# Substitutions in a minibinder against a polymerase beta nucleotidyltransferase domain-containing protein

The site on this polymerase beta nucleotidyltransferase domain-containing protein posed a mixed chemical problem. Hydrophobic side chains lay beside charged groups and exposed backbone, so a binder had to cover nonpolar surface while giving partners to the polar groups it shielded from water.

Target sequence: MEEIFLTKERIKILKAIIFKESAVSVNAIANHLEISKGLVSKYLNILTKRGIAKIVNGKFTITNSAFVKGIKILLNLDSIKTSIFKKYAFVKSAGLYGSCARGGNNEESDVDLWVRVSGVTEDKMASLSSMLSKKIKSVKVLFLTDEKIEKLKKEDALFYYSLAFGSIIIYGDKQDVQL

Starting sequence of the 71-residue minibinder: SDTFEEYYPLAVQILVLKEEAEKRGNYEKAFEFNQLLNQLIQEIRQADDDDIEAILEEYRKKVQEIIEKFQ

The predicted pose of the binder on its target:
């Protein structure tokens, strides 16, 4: 565990490759990040021993292991700044769901957010959605009222449970985060 | 803050334990690890830097408590 996160250079390499589905080479990574080929090669071999990467035809690909999913989830959460929600009194809570919440995302994936709201008009929600789209590339926002949550429980229980028990909460007080 | 947080190793451990529990069909155990992960992330994101180590130690104990609960 510690050897994966040991240095700033290793973390830079990890961030550069973890979302890629195509193979990467030591030379390409070393040149892009301006890090020595020896350091990059050593690190990619550590990732291979740990099952995070595998070697295919002299290049490295990222596996779909539980550890890789975990790293992706944490990086996804770190990329989302939640201070914007404090500016909108009608926002009660927000959560990450879909592939980003499960660590299955790649460079082309949407960012699926739900936002729990109360006492709000459609034009206020549209304003928030527009602002989120400016701050988060490829974001898709699902607004949830209490009425919509109750409707989901009755009419689409599998989707409701995926949100209620499969989400990662990013904003909200304890009383507001349980769907 | 810097691009990696001190809490990443513990958070990844919790995610691995959650996935292992799901694969074995122990969904109650997986659910408890998911709740613990959400709590850890919320506490870390609101904490001062000086408090991070204490939070991590508390959550290491909570991880062990869940493991023992489902033995």
């Amino acid at each position: 565990m510690e050897e994966i996160f040991l240095t700033k250079e290793r973390i830079k390499i990890l961030k550069a490759i973890i979302f890629k589905e195509s193979a990467v080479s030591v030379n390409a990574i070393a040149n892009h990040l301006e890090i020595s080929k020896g350091l990059v090669s050593k690190y990619l071999n550590i990732l291979t021993k740990r099952g995070i990467a595998k070697i295919v035809n002299g290049k490295f690909t990222i596996t779909n292991s539980a550890f890789v999913k975990g790293i992706k989830i944490l990086l996804n959460l770190d990329s989302i700044k939640t201070s914007i929600f404090k500016k909108y009194a009608f926002v009660k809570s927000a959560g990450l769901y879909g592939s980003c919440a499960r660590g299955g995302n790649n460079e082309e994936s949407d960012v699926d957010l739900w936002v729990r709201v109360s006492g709000v008009t459609e034009d206020k929600m549209a304003s928030l959605s527009s602002m989120l789209s400016k701050k988060i590339k490829s974001v898709k926002v699902l607004f949830l009222t209490d009425e919509k949550i109750e409707k989901l429980k009755k009419e689409d229980a599998l989707f409701y449970y995926s949100l209620a028990f499969g989400s990662i909460i990013i904003y909200g007080d304890k009383q507001d985060v349980q769907l | 803050s810097d691009t990696f947080e001190e809490y990443y190793p513990l958070a990844v451990q919790i995610l691995v334990l959650k996935e292992e529990a799901e694969k074995r069909g122990n969904y109650e155990k997986a659910f408890e690890f998911n709740q613990l992960l959400n709590q850890l992330i919320q506490e870390i994101r609101q904490a001062d830097d000086d408090d991070i180590e204490a939070i991590l130690e508390e959550y290491r104990k909570k991880v062990q408590e869940i493991i023992e609960k489902f033995q």

All structures and binding changes described here were computational predictions, not experimental observations.

Initially, binder helix 1 lay across target Phe5, Phe67, Leu74 and their neighbors, with binder Glu19 forming a salt bridge to target Lys69. Helix 2 met target Leu77, Phe165 and Ile169. Each mutant was made from, and compared with, the working design, meaning the highest-ranked binder up to that point. All substitutions were in the binder.

## p.Asn34His

Asn34, in helix 2, hydrogen-bonded to the backbone of target Phe165. With histidine there, the mutant ranked far higher and became the working design. His34 kept that bond, added another to the backbone of target Ser167 and rested against target Gly166. In this background, the larger imidazole probably spanned the loop more fully than the amide had.

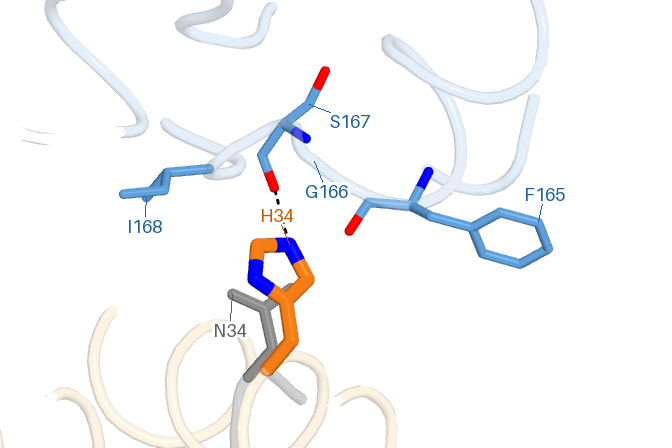
Binder p.Asn34His beside target Phe165, Gly166, Ser167 and Ile168, with the old side chain gray, the new one orange and target residues blue. Dashes in these pictures mark polar contacts in a single prediction; the description keeps to bonds found in a majority of the models.

## p.Phe4Met/p.Tyr8Ile

In helix 1, Phe4 grazed target Asp78, while Tyr8 lay against target Phe5 and Leu74 and bonded to the latter's backbone. Computed binding went down sharply. Met4 reached target Leu74, Leu75 and Asp78, and Ile8 retained both packing partners but lost the hydrogen bond. Removing tyrosine may have outweighed the added methionine contacts.

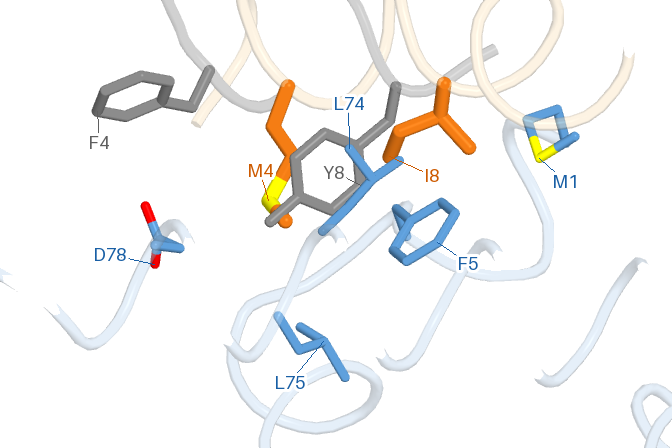
Binder p.Phe4Met/p.Tyr8Ile near target Phe5, Leu74, Leu75 and Asp78.

## p.Phe4Tyr/p.Phe31Met

Phe4 had only marginal contact with target Asp78, and Phe31, in helix 2, rested on target Phe165. The pair was computed to be unfavorable. Tyr4 met target Ile11 and Asp78, while Met31 stayed on target Phe165. Loss of an aromatic pairing was a possible cause, although the substitutions were not separated.

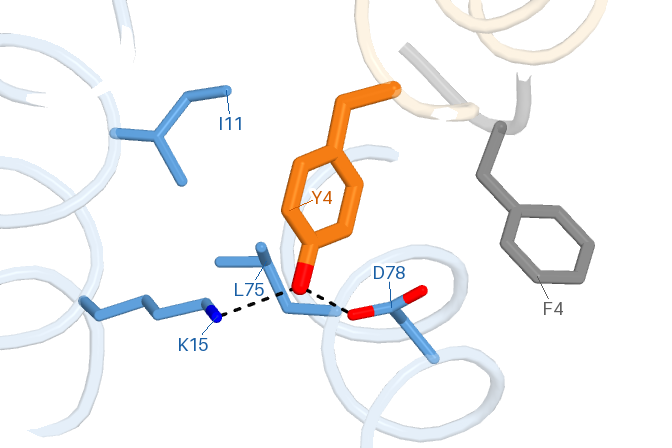
Binder p.Phe4Tyr near target Ile11, Lys15, Leu75 and Asp78, with the old binder laid onto the new pose.

## p.Phe4Met/p.Ala11Leu

Phe4 brushed target Asp78, and Ala11, also in helix 1, touched target Leu74. The modelled interface improved, and both substitutions were carried forward. Met4 contacted target Leu74 and Asp78, while Leu11 covered target Gly70 and Leu74. The pose shifted: binder Glu5 gained hydrogen bonds to the backbone of target Ile4 and Phe5, and binder Tyr8 gave up its bond to target Leu74. The benefit may have come from this reseating and could not be assigned to either substitution alone.

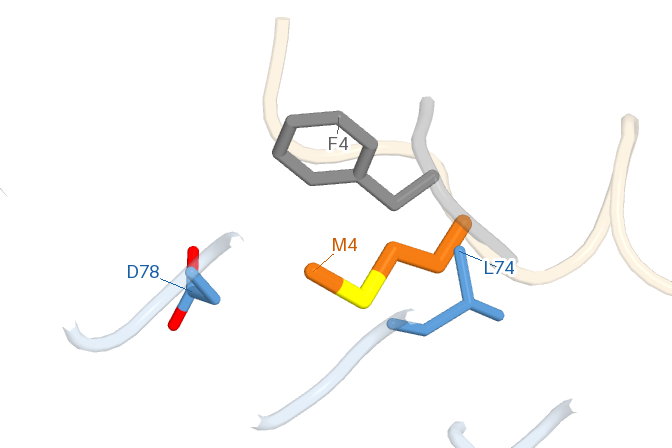
Binder p.Phe4Met near target Leu74 and Asp78, with the old binder laid onto the new pose.

## p.Tyr8Ile/p.Val16Glu/p.Lys61Arg

Tyr8 now sat among target Ile4, Phe5, Phe67, Gly70, Ile71 and Leu74, bonding to the Phe67 backbone. Val16, in helix 1, skimmed target Ala66, and Lys61, in helix 3, had no stable target contact. This mutant ranked far lower. Ile8 lost the hydrogen bond and much of the surrounding packing, Glu16 leaned on target Ala66, and Arg61 stayed unengaged. Position 8 seemed the likeliest source of the penalty.

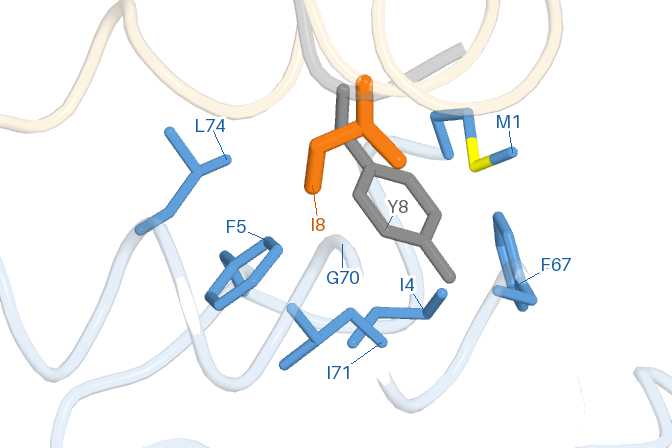
Binder p.Tyr8Ile among target Ile4, Phe5, Phe67, Gly70, Ile71 and Leu74.

## p.Tyr8Ile

Here Tyr8, with its hydrophobic pocket and its bond to target Phe67, was replaced alone. The modelled interface deteriorated severely. Ile8 reached only target Phe5 and Leu74, and binder Glu5 lost its bonds to the target backbone. Hydrophobicity alone was apparently insufficient: a short, branched side chain offered neither the ring's reach nor its hydroxyl.

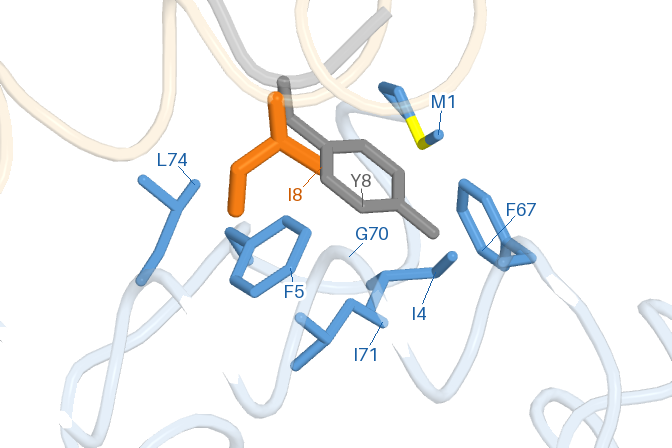
Binder p.Tyr8Ile with target Met1, Ile4, Phe5, Phe67, Gly70, Ile71 and Leu74.

## p.Glu5Val

Glu5, in helix 1, lay against target Glu3 and Phe5 and bonded to the backbone of target Ile4 and Phe5. Valine was computed to be strongly unfavorable. It touched target Glu2 and Phe5 but made no hydrogen bonds. New packing elsewhere, including against target Met1, apparently could not replace the carboxylate's polar interactions.

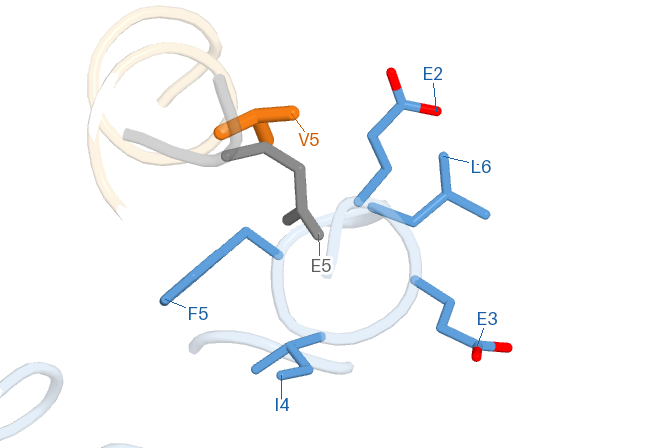
Binder p.Glu5Val beside target Glu2, Glu3, Ile4 and Phe5.

## p.Pro9Gln/p.Val16Glu/p.Gln42Arg

In helix 1, Pro9 had no persistent target contact and Val16 grazed target Ala66; in helix 2, Gln42 rested on target Ile169. Computed binding went up, making this the working design. Gln9 brushed target Arg50, Glu16 settled against target Ala66, and Arg42 bonded to the backbone of target Gly172. Binder Glu5 also gained a salt bridge to target Arg50, although binder Met4 left target Leu74 and Asp78. The new polar interactions plausibly contributed, but no substitution was isolated.

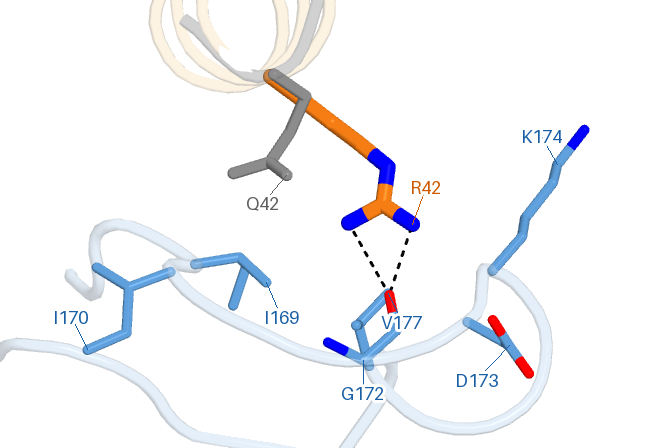
Binder p.Gln42Arg near target Ile169, Ile170, Gly172 and Asp173.

## p.Phe31Leu

The ring of Phe31 lay against target Phe165. With leucine in its place, the mutant ranked far lower. Leu31 still touched the same partner, but binder Met4, Tyr8 and Leu15 lost contact with target Phe5, Ile4 and Ile73, respectively. A flat aromatic face may have seated the binder in a way that an aliphatic group could not.

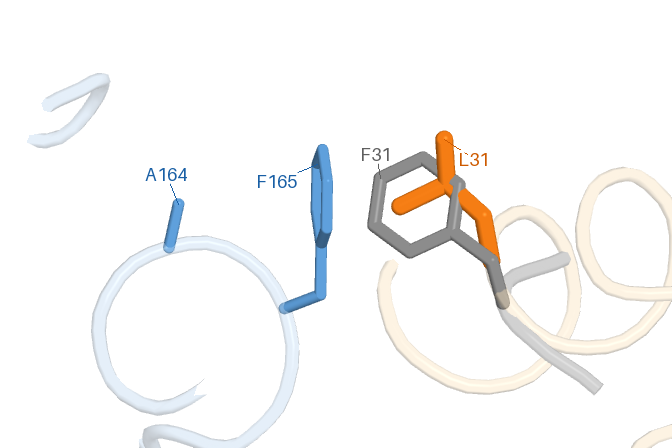
Binder p.Phe31Leu beside target Ala164 and Phe165.

## p.Phe31Leu/p.Gln35Arg

Phe31 contacted target Phe165, whereas Gln35, a turn further along helix 2, had no regular target partner. A large drop in computed binding followed. Leu31 remained on target Phe165, and Arg35 found no lasting contact. Arginine apparently did not compensate for the missing ring.

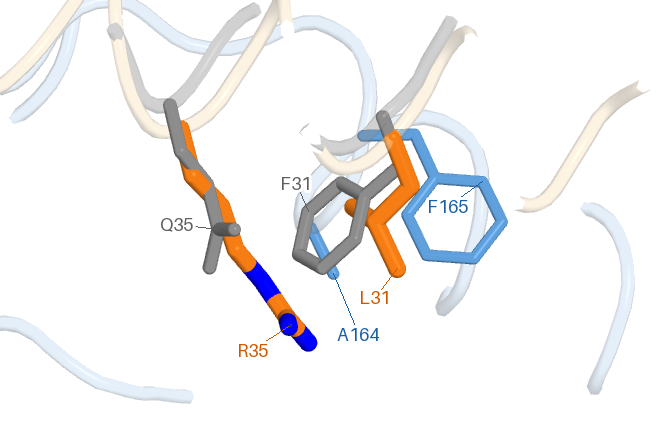
Binder p.Phe31Leu/p.Gln35Arg with target Ala164 and Phe165.

## p.Tyr8Trp/p.Glu19Arg/p.Arg45Asn

Tyr8 occupied the pocket around target Phe67, Glu19 in helix 1 paired with target Lys69, and Arg45 in helix 2 bonded to the backbone of target Leu77. The combination ranked far lower. No reliable pose emerged, so new contacts could not be assigned. Crowding by tryptophan, repulsion between arginine and lysine, and asparagine's shorter reach were all possible, but remained conjecture.

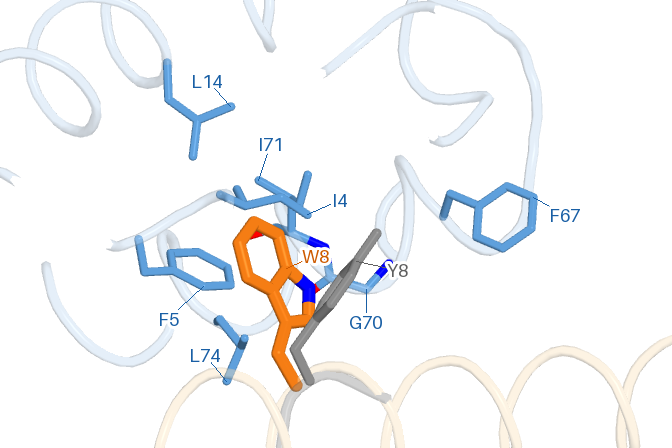
Binder p.Tyr8Trp, laid onto the earlier design's pose, among target Phe5, Phe67, Ile71 and Leu74.

## p.Glu22Leu

Glu22, in helix 1, made no sustained contact with the target. Its replacement was computed to be highly unfavorable. Leu22 was equally unengaged, and the only reported loss was between binder Tyr8 and target Ile4. The contacts did not explain so large an effect.

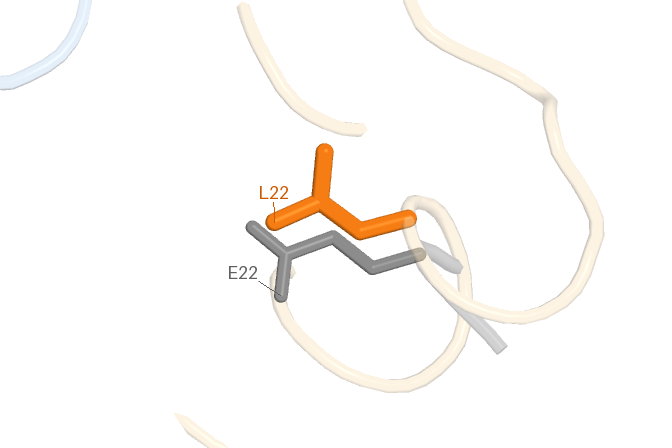
Binder p.Glu22Leu, with no target residue close enough to be drawn.

## p.Glu5Val

In the current working design, Glu5 formed a salt bridge with target Arg50. The modelled interface deteriorated on substitution. Val5 lay against target Met1 and Glu2, and the charge pair was gone. As in the earlier background, nonpolar contact seemed a poor exchange for the interactions of a carboxylate.

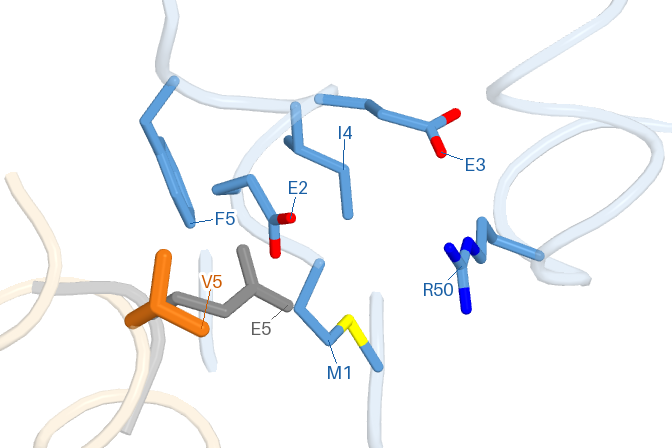
Binder p.Glu5Val near target Met1, Glu2, Phe5 and Arg50.

## p.Leu15Thr/p.Glu19Asp

Leu15, in helix 1, lay against target Lys69 and Ile73, and Glu19 paired with the same lysine. Computed binding went down steeply. Asp19 preserved the salt bridge and touched target Ala66, but Thr15 reached only target Gly70, and binder Glu5 lost its bridge to target Arg50. Reduced hydrophobic coverage at position 15 was a plausible cause, though the shorter acid may also have displaced the helix.

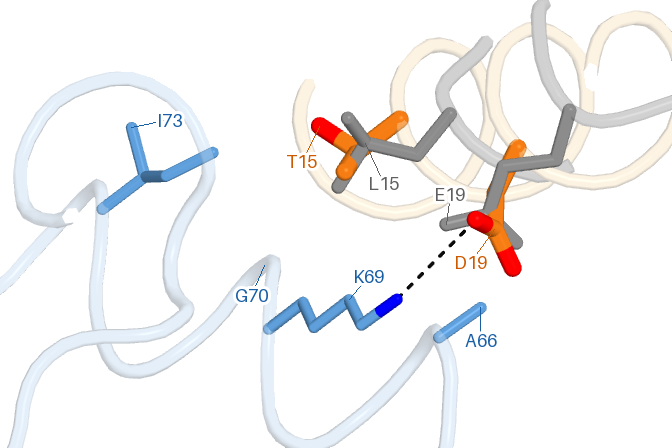
Binder p.Leu15Thr/p.Glu19Asp beside target Ala66, Lys69, Gly70 and Ile73.

## p.Val12Met/p.Ile41Phe/p.Arg42Trp

Val12, in helix 1, touched target Ala66 and Phe67. In helix 2, Ile41 met target Leu77 and Ile168, and Arg42 bonded to target Gly172. The mutant ranked far lower. Met12 contacted target Phe67 and Gly70, Phe41 additionally reached target Ile73 and Leu74, and Trp42 covered target Ile169, Tyr171 and Gly172 without the hydrogen bond. The added bulk may have disturbed the fit, since binder Met4, Glu5 and Tyr8 all lost contacts.

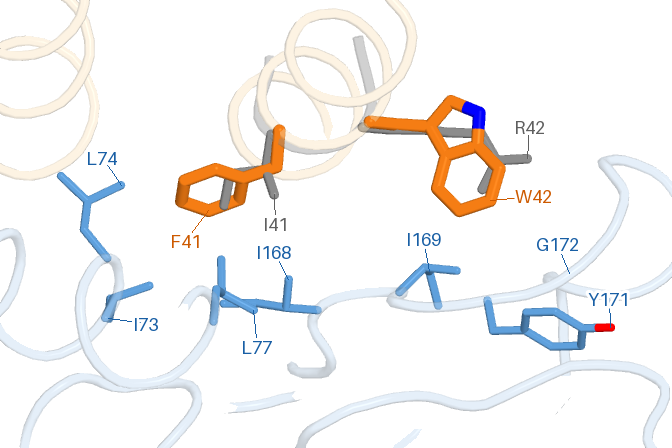
Binder p.Ile41Phe/p.Arg42Trp near target Ile73, Leu77, Ile168, Ile169 and Gly172.

## p.Phe31Leu/p.Gln71Ser

Phe31 rested on target Phe165, while the C-terminal Gln71 had no stable target partner. The modelled interface deteriorated markedly. Leu31 kept its neighbor and Ser71 gained none, while binder Met4 and Tyr8 again lost packing. The leucine substitution, already costly alone, probably accounted for the result.

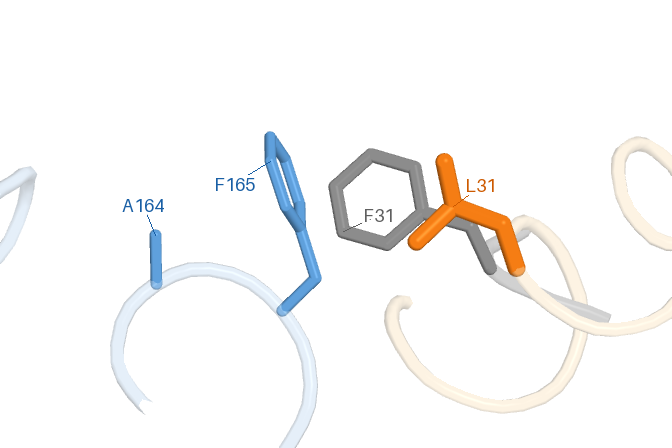
Binder p.Phe31Leu with target Ala164 and Phe165.

## p.His34Asn

His34 now touched target Gly166 and bonded to the backbone of target Ser167. Restoring asparagine left computed binding essentially unchanged, and the working design kept histidine. Asn34 bonded to the backbone of target Phe165, while binder Asn38 and Arg45 lost their bonds to target Ile169 and Leu77, respectively. The contacts did not explain this tolerance, but histidine's earlier advantage appeared to depend on the surrounding sequence or pose.

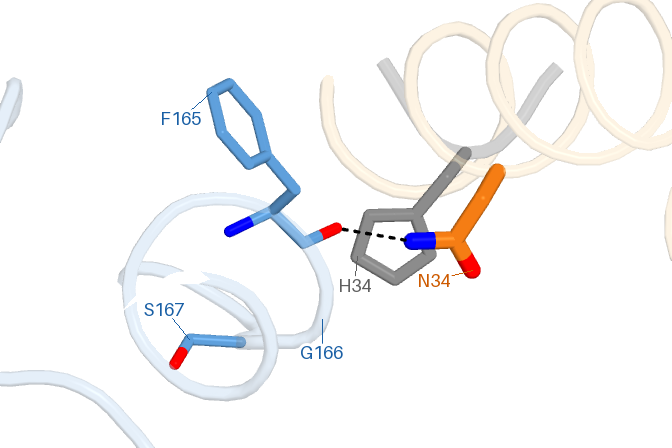
Binder p.His34Asn beside target Phe165, Gly166 and Ser167.

## p.Glu16Ser/p.Phe31Ile/p.Arg42His

Glu16 lay against target Ala66, Phe31 met target Phe165, and Arg42 bonded to target Gly172. Together, the substitutions were computed to be strongly unfavorable. Ser16 scarcely reached its partner, Ile31 stayed on target Phe165, and His42 held no lasting contact. Binder Glu5 also lost its salt bridge. Both the missing aromatic ring and the shortened polar side chains may have contributed.

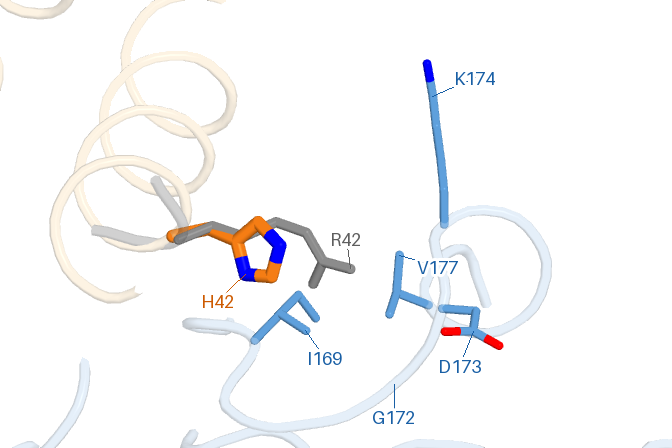
Binder p.Arg42His near target Ile169, Gly172, Asp173, Lys174 and Val177.

## Final design and the preferences of the site

The best design overall carried p.Phe4Met/p.Pro9Gln/p.Ala11Leu/p.Val16Glu/p.Asn34His/p.Gln42Arg. It ranked far higher than the start, and its interface was predicted with confidence.

Final sequence: SDTMEEYYQLLVQILELKEEAEKRGNYEKAFEFHQLLNQLIREIRQADDDDIEAILEEYRKKVQEIIEKFQ

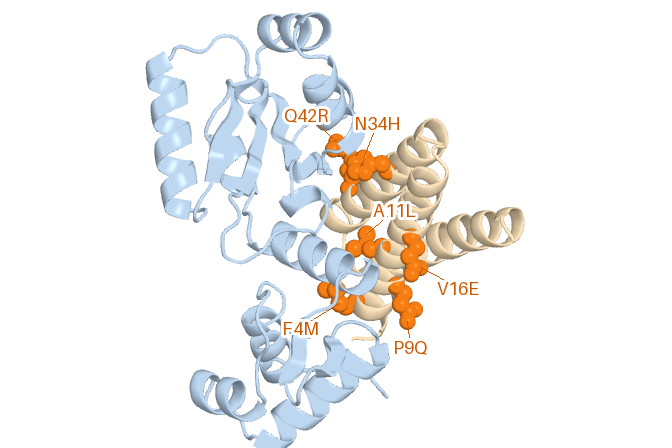
The final complex, with the target pale blue, the binder pale orange and side chains that differ from the start as orange spheres.

The predictions most clearly favored three binder residues, each tested by a single substitution. Tyr8 filled the pocket between target Phe5, Phe67 and Leu74 while bonding to backbone, and Phe31 set an aromatic ring against target Phe165. Glu5 supplied a carboxylate for the target's N-terminal backbone or its Arg50.

Around these, the favored binder placed aliphatic residues at positions 11, 12, 15 and 41, and an acid at 19 opposite target Lys69. Its polar side chains at 34, 38, 42 and 45 bonded to target backbone, with histidine and asparagine ultimately comparable at 34. Support for the other assignments was weaker, resting on modelled contacts or combined substitutions.

The predictions argued against aliphatic replacements at binder positions 5, 8 and 31, and against leucine for Glu22 despite its lack of target contact. They also disfavored shortening positions 15 and 19 together, or enlarging 12, 41 and 42 together. Overall, they favored well-fitted aromatic rings flanked by specific polar interactions over additional hydrophobic bulk.